The target is a four-helix bundle protein from an unclassified member of the Acidobacteriota, and our sequence may cover just one domain. The site runs along the sides of its helices, where a strip of nonpolar residues is bordered by charged ones, many of them positive.

Here is the target: MGEEAELLKARSMKFALDVCALIKQLPYEEPGPTVRRQLAKSSTSVAFNYRAACRGRSHAEYTAKIGVVAEESDETLGWLECIEAAKLISQTKLADLLQEAKELCAIFSASYGTARRKEGGNSR

And here is our starting design, a minibinder of 89 residues: SEAEAAAENGANLEPELVEDLVGLAEAGLEEVEELAKNKKAKRSLKIRFLKIMLAFAEKILKEFGGNPEVGKAAEKWRAAARKYLKEAQ

Co-folded model of the target and the binder:
């Protein structure tokens, strides 16, 4: 098991934890609970699916799972952008996590593109 | 304040958030145990990873440990991380 994969697993787990801590600040009235549920789900799904991708027994399995990770990371970024646009949490508190979401989304999108090329599909 | 910290430690977490946090702690425990069993992993990687996992378990306990289910899962994660870190060092 590669060191880089272990550290990215740890980074994605940290991201999920940081998102779950951040969304405690959402209001108790709607849309707070709905956004909280969606973000907790998508961010933890990034971590869980990246872990599953690393455990895949074939390249095809890895490619399928990293595609899910890319989708979930993009969804997480989208919800954080919604929080920003609706001003549900201050920019000062959101900025670092929003930047991390952008970085992870870029990493997982690139990983998916590379996996697709190695599988013999068209490049992304 | 202590009252604000207690409220934010998980006194009123939504059930789905509790489920996700327990799942994250359980995944963390599995990662710690899997790495400890991995004979091919470098000792330095084991130590670095276990230190990271210990820090995460401590953070989830600080942020959410007031919830009994999250607290129980995160304590198991922390205990395993501490055990294997001691063994790796």
């Amino acid at each position: 098991m590669g060191e880089e994969a272990e550290l990215l697993k740890a980074r994605s787990m940290k991201f999920a934890l940081d998102v779950c801590a951040l969304i405690k600040q959402l209001p108790y009235e709607e849309p707070g609970p709905t956004v909280r549920r969606q973000l907790a789900k998508s961010s933890t799904s990034v971590a869980f699916n990246y872990r599953a991708a690393c455990r895949g027994r074939s390249h095809a399995e890895y490619t399928a799972k990293i595609g899910v990770v890319a989708e979930e990371s993009d969804e997480t970024l989208g919800w954080l952008e919604c929080i920003e646009a609706a001003k549900l949490i201050s920019q000062t508190k959101l900025a670092d996590l929003l930047q991390e979401a952008k970085e992870l989304c870029a990493i997982f999108s690139a990983s998916y593109g590379t996996a697709r090329r190695k599988e013999g599909g068209n490049s992304r | 304040s202590e009252a604000e910290a207690a409220a934010e430690n998980g006194a009123n977490l939504e059930p789905e958030l509790v489920e996700d946090l327990v799942g994250l702690a359980e995944a963390g425990l599995e990662e710690v145990e899997e790495l400890a069993k991995n004979k091919k992993a470098k000792r330095s990687l084991k130590i670095r990873f276990l230190k990271i996992m210990l820090a995460f378990a401590e953070k989830i306990l600080k942020e959410f440990g007031g919830n009994p289910e999250v607290g129980k899962a995160a304590e198991k994660w922390r205990a395993a991380a501490r055990k294997y870190l001691k063994e790796a060092q």

The binder meets the target mainly through its second and third helices. Each trial edits the best binder so far, which we call the parent. Nothing here is measured: the structures are predicted, and every binding outcome is inferred from them.

## Trial 1: Positions 24 and 49

We begin with leucine 24 to lysine and phenylalanine 49 to tyrosine. In helix 2, the leucine rests against target Met13, Ala16 and Leu17; in helix 3, the phenylalanine meets target Glu6 and Ala10.

Predicted affinity falls sharply, and the binder can no longer be placed reliably. Burying a charge among nonpolar residues is the likely problem, although the tyrosine may contribute. We keep the starting design.

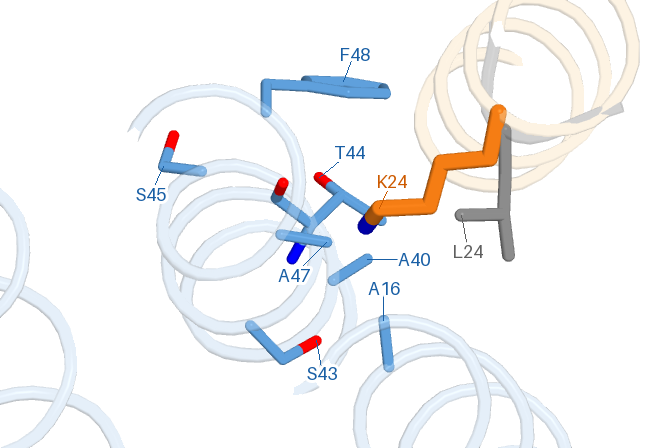
Leucine 24 to lysine, overlaid on the parent's pose, with the old side chain gray, the new one orange, and target residues including Ala16, Thr44 and Phe48 blue. These views use one predicted model apiece and draw its polar contacts as dashes; the text follows the consensus of the predictions, so the two can differ.

## Trial 2: Positions 7 and 50

Next come alanine 7 to aspartate, in helix 1, and leucine 50 to phenylalanine, in helix 3. Neither original residue has a consistent contact with the target.

Predicted binding is improved, and this becomes the parent. Asp7 only grazes target Lys24, Phe50 stays off the interface, and binder Arg48 loses its salt bridge to target Glu3. These contacts don't readily explain the gain.

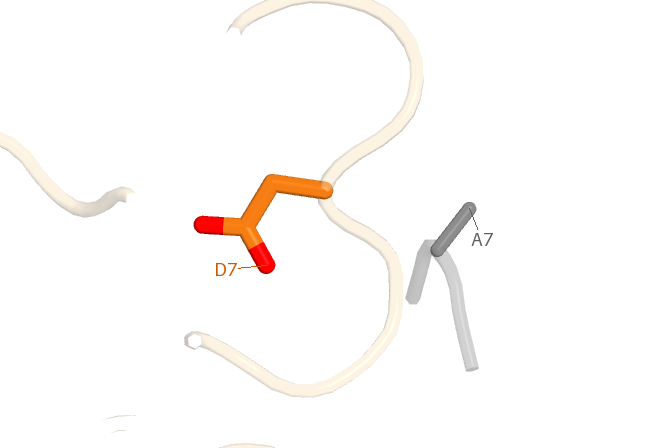
Alanine 7 to aspartate, with no target residue near enough to draw.

## Trial 3: Positions 8 and 60

Now take glutamate 8 to tyrosine and isoleucine 60 to tryptophan. The glutamate, in helix 1, has a backbone hydrogen bond with target Lys24, and the isoleucine, in helix 3, sits on target Leu17.

The pair is predicted to weaken binding, so the parent stays. Yet Tyr8 lies against target Lys24 and hydrogen-bonds to target Arg36, while Trp60 still reaches the target leucine. Perhaps the large rings fit awkwardly; added contacts need not make a better design.

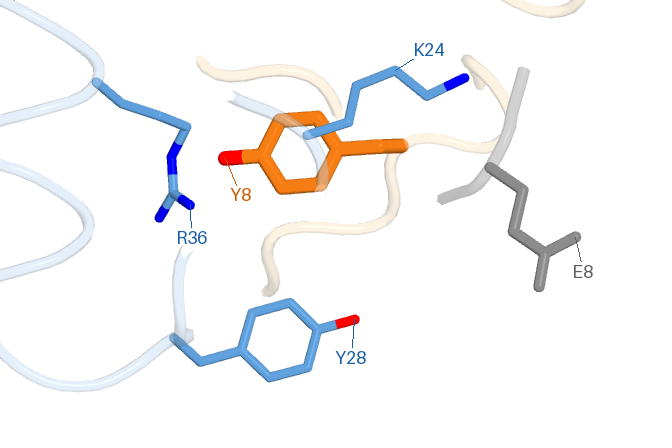
Glutamate 8 to tyrosine, beside target Lys24, Tyr28 and Arg36.

## Trial 4: Positions 59 and 60

Two neighbours in helix 3 change, lysine 59 to histidine and isoleucine 60 to serine. The lysine forms a salt bridge with target Asp18, and the isoleucine covers target Leu17.

Predicted affinity falls, and neither edit is kept. His59 leans on target Leu17 with no salt bridge, Ser60 hardly reaches that leucine, and binder Glu8 loses its backbone hydrogen bond. Both the missing charge pair and the thinner nonpolar cover could matter.

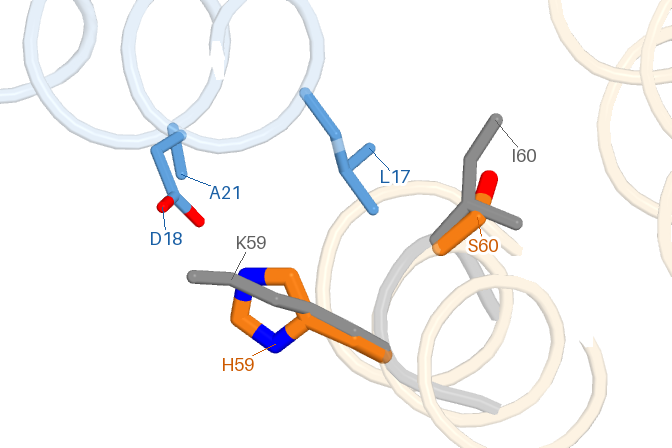
Lysine 59 to histidine and isoleucine 60 to serine, facing target Leu17, Asp18 and Ala21.

## Trial 5: Positions 8 and 48

Here the edits are glutamate 8 to tryptophan and arginine 48 to phenylalanine. The glutamate has its backbone bond with target Lys24; the arginine, in helix 3, lies along target Leu7.

Predicted binding is greatly reduced, and we drop both. Trp8 meets target Lys24 and Tyr28, and Phe48 keeps the leucine contact, but binder Phe49 leaves target Glu6. Bulky rings may suit these edge positions poorly, though the contacts don't account for so large a loss.

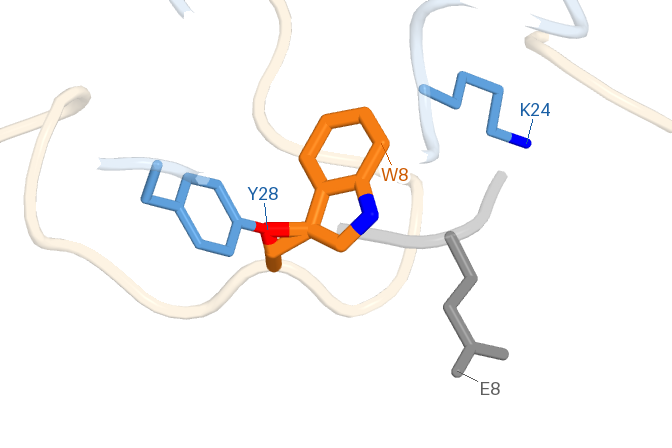
Glutamate 8 to tryptophan near target Lys24 and Tyr28, with the parent overlaid on the new pose.

## Trial 6: Positions 48 and 49

What about arginine 48 to lysine with phenylalanine 49 to valine? The arginine touches target Leu7, and the phenylalanine spans target Glu6 and Ala10.

The pair is predicted to be harmless, and the parent stands. Lys48 preserves the charge and the leucine contact, Val49 just brushes target Glu6, and binder Glu31 no longer presses against target Lys9. The ring at 49 appears dispensable.

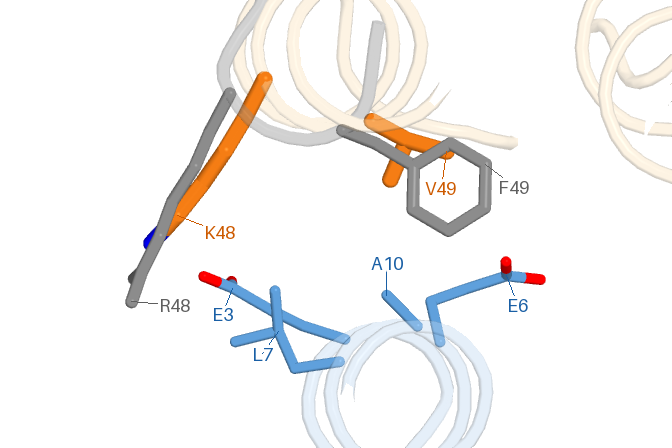
Arginine 48 to lysine and phenylalanine 49 to valine, with target Glu3, Glu6, Leu7 and Ala10.

## Trial 7: Positions 9 and 63

This trial combines asparagine 9 to methionine with glutamate 63 to tyrosine. The asparagine, in helix 1, skims target Lys24. The glutamate, in helix 3, holds that lysine through a salt bridge and a backbone hydrogen bond, and also touches target Ala21.

Predicted affinity falls steeply, so both are discarded. Met9 finds no lasting partner, and Tyr63 retains only the backbone bond. The contacts lost at 63 may contribute, but we can't separate the two edits.

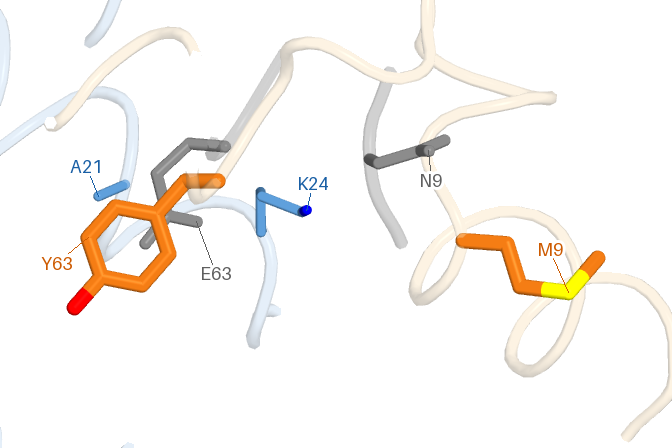
Glutamate 63 to tyrosine and asparagine 9 to methionine, near target Ala21 and Lys24.

## Trial 8: Positions 31 and 80

Consider glutamate 31 to leucine and alanine 80 to lysine. The glutamate, in helix 2, forms salt bridges with target Lys9 and Arg51, despite the like charge of target Glu6 nearby. The alanine, in helix 4, is off the interface.

Together they are predicted to be very harmful, and the parent stays. No dependable binding arrangement emerges. The likelier cause is the leucine, which leaves two positive target residues without their shared negative partner.

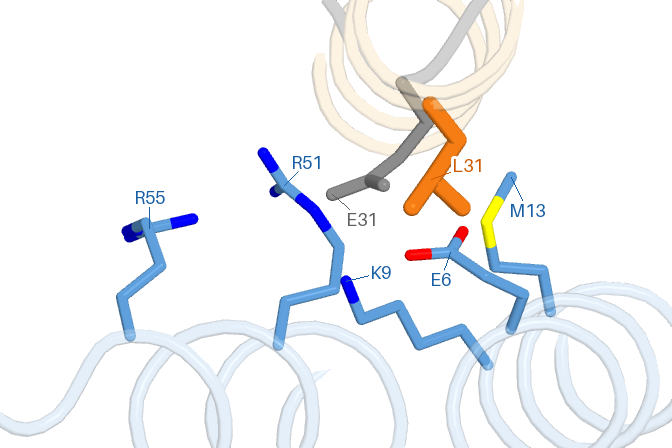
Glutamate 31 to leucine, among target Glu6, Lys9, Met13, Arg51 and Arg55.

## Trial 9: Position 30

Now a single edit in helix 2, glutamate 30 to glutamine. The glutamate lies against target Arg51 and forms a salt bridge with it.

Predicted binding is essentially unchanged, so we retain the parent. Gln30 hydrogen-bonds to the same arginine, suggesting that a neutral polar group of similar shape is enough here.

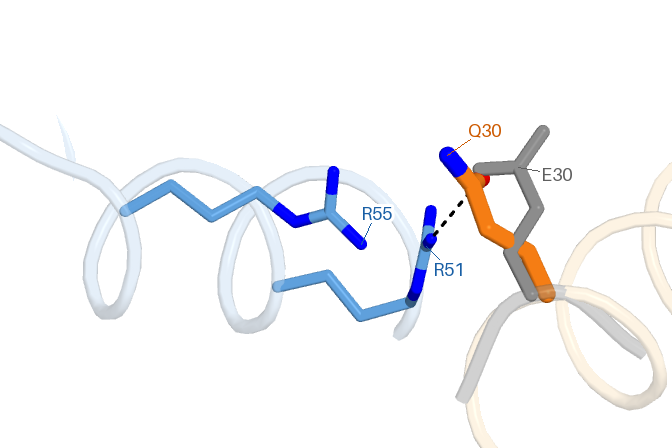
Glutamate 30 to glutamine, next to target Arg51 and Arg55.

## Trial 10: Position 63

Glutamate 63 to lysine reverses the charge of the residue that touches target Ala21 and pairs with target Lys24.

This is predicted to weaken binding severely, and it is not kept. Lys63 has only the backbone hydrogen bond. Farther away, binder Asp20 gains target Ala40, while binder Leu24 and Glu30 lose packing with target Phe48 and Arg51, respectively. Repulsion between the two lysines plausibly shifts the wider interface.

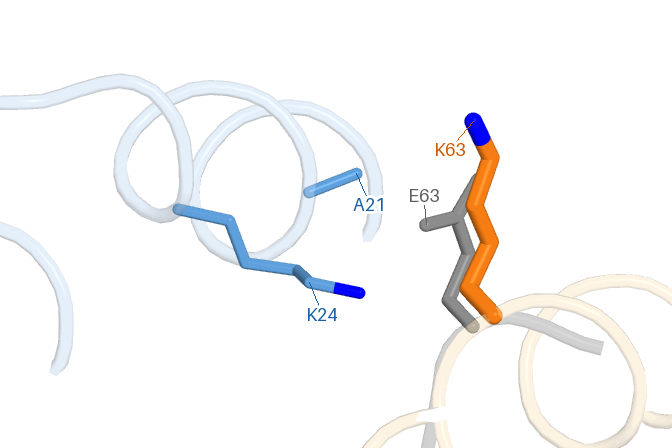
Glutamate 63 to lysine, opposite target Ala21 and Lys24.

## Trial 11: Positions 23 and 48

Next we have glycine 23 to glutamate and arginine 48 to alanine. The glycine, in helix 2, is just within reach of target Phe48, while the arginine rests on target Leu7.

Predicted affinity falls a long way, leaving no trustworthy pose, and the parent remains. There may be no room for glutamate beside the target's aromatic ring, though shortening the arginine could also cost packing.

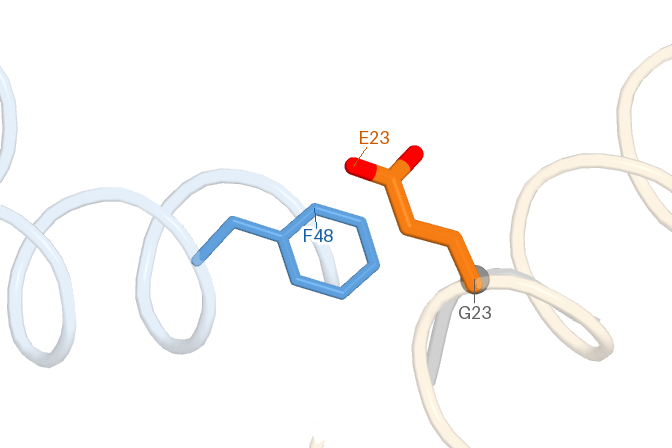
Glycine 23 to glutamate, beside target Phe48.

## Trial 12: Positions 23 and 31

Glycine 23 to alanine comes with glutamate 31 to arginine. Recall that the glycine grazes target Phe48 and the glutamate bridges target Lys9 and Arg51.

Predicted binding is drastically reduced, and we set both aside. The binder's placement is too uncertain for us to read contacts. Arginine facing two positive residues is an obvious suspect, but even a methyl group might crowd position 23.

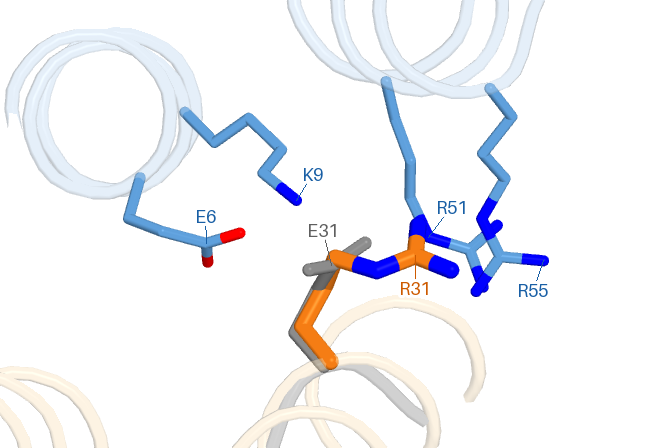
Glutamate 31 to arginine, overlaid on the parent's pose, with target Glu6, Lys9, Arg51 and Arg55.

## Trial 13: Positions 16 and 28

Both edits are in helix 2: glutamate 16 to glutamine and glycine 28 to tryptophan. The original residues make only glancing contact, with target Arg37 and Met13 respectively.

The combination is predicted to be strongly harmful, so the parent holds. Gln16 has no stable contact. Trp28 presses on target Lys9, Ala10 and Met13, but binder Leu24 loses target Ala16 and Leu17, and binder Glu30 loses packing against target Arg51. The tryptophan probably wedges the surfaces apart.

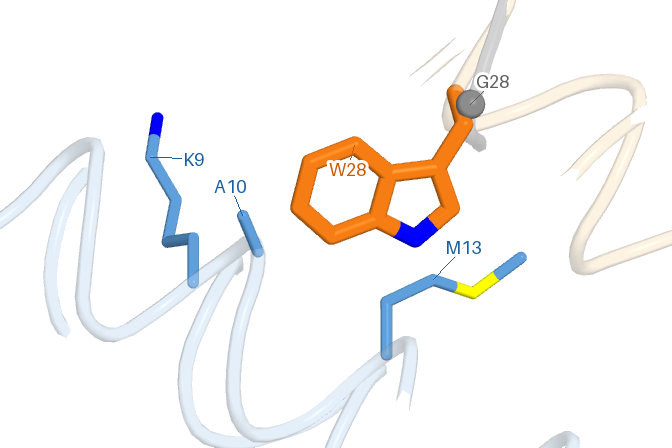
Glycine 28 to tryptophan, with target Lys9, Ala10 and Met13.

## Trial 14: Positions 20 and 60

Now we pair aspartate 20 to leucine with isoleucine 60 to methionine. The aspartate, in helix 2, lightly brushes target Ala40, Lys41, Thr44 and Phe48; the isoleucine sits on target Leu17.

Predicted affinity rises, and both edits carry forward. Leu20 settles against target Ala40, Lys41 and Thr44, while Met60 maintains the leucine contact. Closer packing at 20 is a plausible reason, since even lysine and threonine offer nonpolar carbons, but the flexible methionine may share the credit.

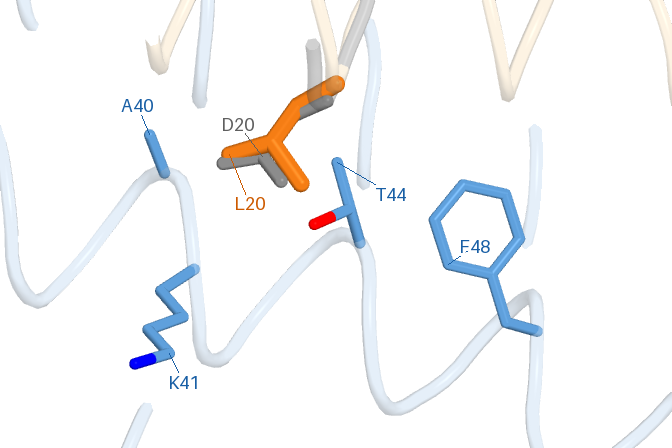
Aspartate 20 to leucine, facing target Ala40, Lys41, Thr44 and Phe48.

## Trial 15: Positions 8 and 49

On this parent come glutamate 8 to serine and phenylalanine 49 to valine. The glutamate now only skims target Lys24, and the phenylalanine covers target Glu6 and Ala10.

Predicted affinity holds about level, and neither is adopted. Ser8 makes a backbone hydrogen bond with target Lys24, Val49 scarcely reaches target Leu7, and binder Glu31 loses packing against target Arg51. Again, a smaller nonpolar residue seems acceptable at 49.

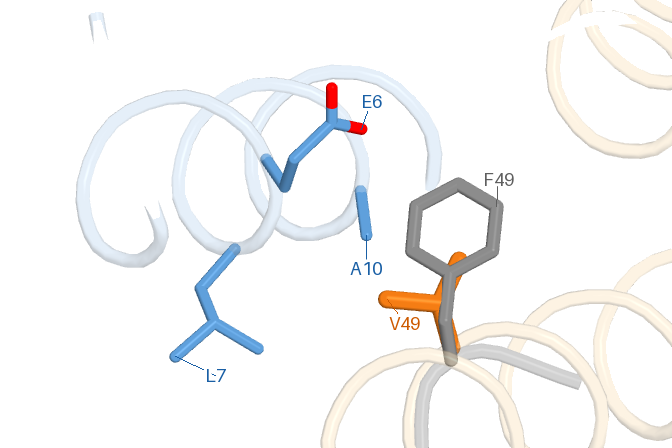
Phenylalanine 49 to valine, near target Glu6, Leu7 and Ala10.

## Trial 16: Positions 52 and 63

In helix 3, isoleucine 52 to phenylalanine accompanies glutamate 63 to tyrosine. The isoleucine lightly touches target Leu7 and Ala10; the glutamate engages target Ala21 and Lys24 as before.

Predicted binding is about unchanged, and the parent stays. Phe52 rests on target Leu7, and binder Arg48 regains its salt bridge to target Glu3. Tyr63 gives up the charge pair but keeps the backbone bond and, unlike in trial 7, target Ala21. So the salt bridge at 63 seems replaceable in this setting, perhaps because other contacts compensate.

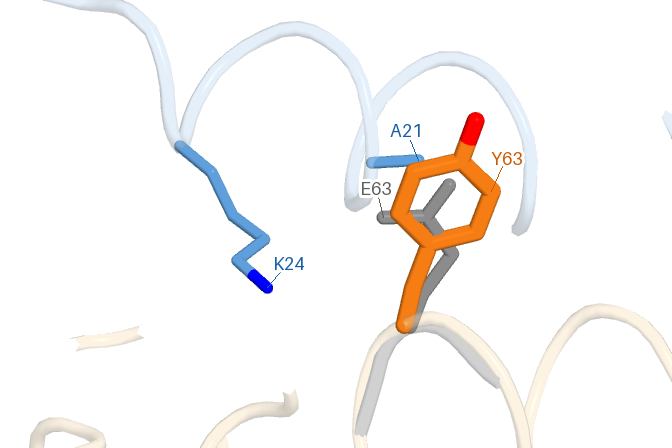
Glutamate 63 to tyrosine, alongside target Ala21 and Lys24.

## Trial 17: Position 56

Phenylalanine 56 to asparagine stands alone. The ring projects from the middle of helix 3 onto target Ala10, Met13 and Lys14.

The edit is predicted to strengthen binding, giving us a new parent. Asn56 hydrogen-bonds to the backbone of target Ala10 and fits against target Lys14 and Leu17. Its neighbours adjust: binder Ile52 closes on target Ala10, for example, and binder Trp77 trades target Met13 for Leu17. A smaller side chain with a satisfied polar group may let the helices seat better.

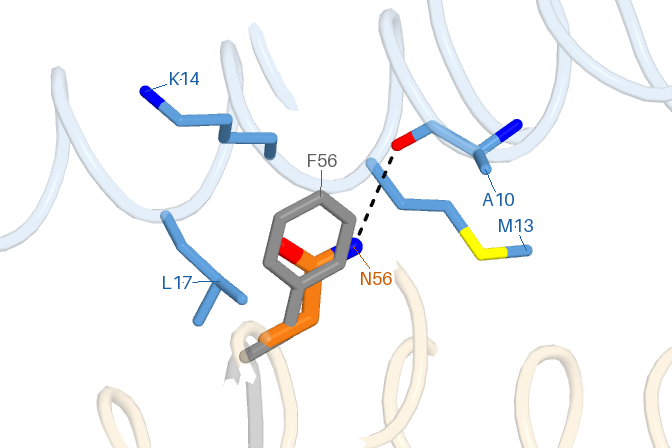
Phenylalanine 56 to asparagine, with target Ala10, Met13, Lys14 and Leu17.

## Trial 18: Positions 20 and 80

Here we have leucine 20 to glutamate and alanine 80 to lysine. The leucine contacts target Ala40, Lys41 and Thr44, and the alanine has no regular target partner.

These edits are predicted to be harmless, though neither is carried forward. Glu20 forms a salt bridge with target Lys41 and a hydrogen bond with target Thr44, and binder Glu14 pairs with target Arg36. Polar contacts apparently offset lost packing. Lys80 stays off the interface, and its tolerance here points to position 31 as the trouble in trial 8.

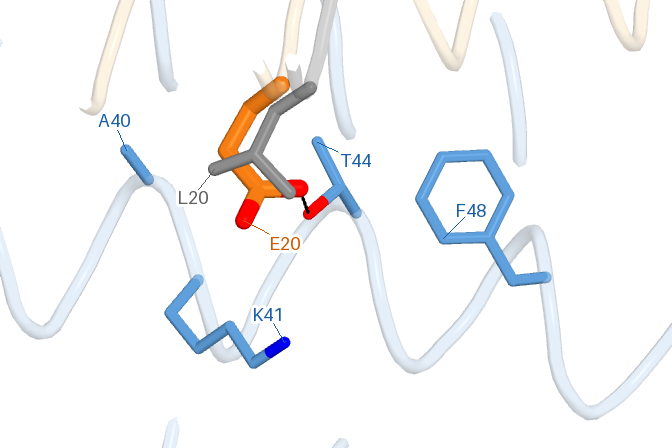
Leucine 20 to glutamate, among target Ala40, Lys41, Thr44 and Phe48.

## Trial 19: Positions 8 and 20

Glutamate 8 to glutamine now joins leucine 20 to glutamate. In the parent, Glu8 has a backbone bond with target Lys24, and Leu20 lies against target Ala40, Lys41 and Thr44.

Predicted affinity is much the same, so we keep the parent. Gln8 preserves the backbone bond, which needs no charge. Glu20 and binder Glu14 repeat their polar contacts from the previous trial, supporting the idea that this patch accepts either chemistry.

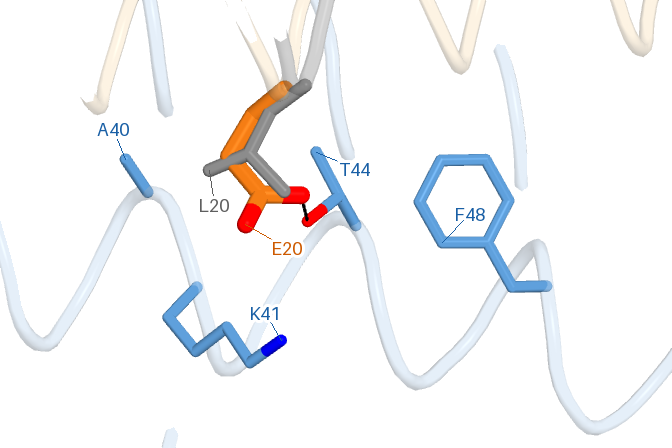
Leucine 20 to glutamate, shown against target Ala40, Lys41, Thr44 and Phe48.

## What this target wants

The best design overall comes from trial 17: SEAEAADENGANLEPELVELLVGLAEAGLEEVEELAKNKKAKRSLKIRFFKIMLANAEKMLKEFGGNPEVGKAAEKWRAAARKYLKEAQ

It carries alanine 7 to aspartate, leucine 50 to phenylalanine, aspartate 20 to leucine, isoleucine 60 to methionine and phenylalanine 56 to asparagine. Its predicted binding is greatly improved over the start, and its interface is modelled with confidence.

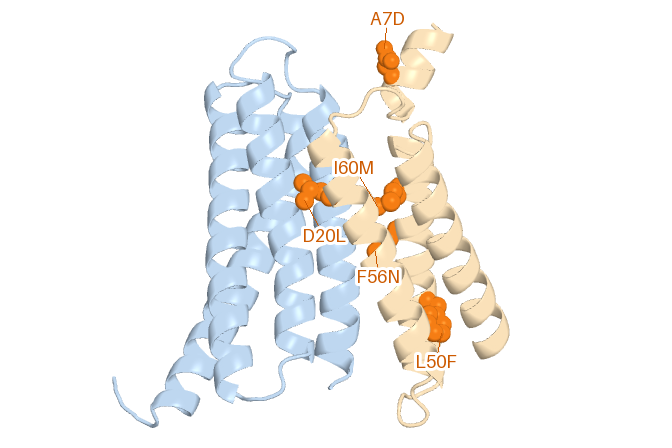
The whole final complex, with the target pale blue, the binder pale orange and side chains that differ from the start as orange spheres.

The predictions favor a nonpolar centre, with binder Leu17, Leu21, Leu24, Met53, Met60, Phe64 and Trp77 covering target Met13, Leu17 and Cys20. Beside it, at binder position 56, they prefer an asparagine that reaches the target backbone to a phenylalanine. At binder position 20, either leucine or glutamate serves against target Lys41 and Thr44.

Around that centre, they favor complementary charges: binder Glu31 between target Lys9, Arg51 and Arg55, binder Lys59 at target Asp18, and binder Glu63 at target Lys24, although tyrosine passes there in one setting. The binder also tolerates glutamine at 30, valine at 49, and serine or glutamine at 8.

The clearest thing to avoid in the binder is a positive charge at 63. With less certainty, because those edits come in pairs, the predictions also disfavor a charge at 24, loss of the acid at 31, large rings at 8, serine or tryptophan at 60, and added bulk at glycines 23 and 28, where the helices seem to need room to lie close.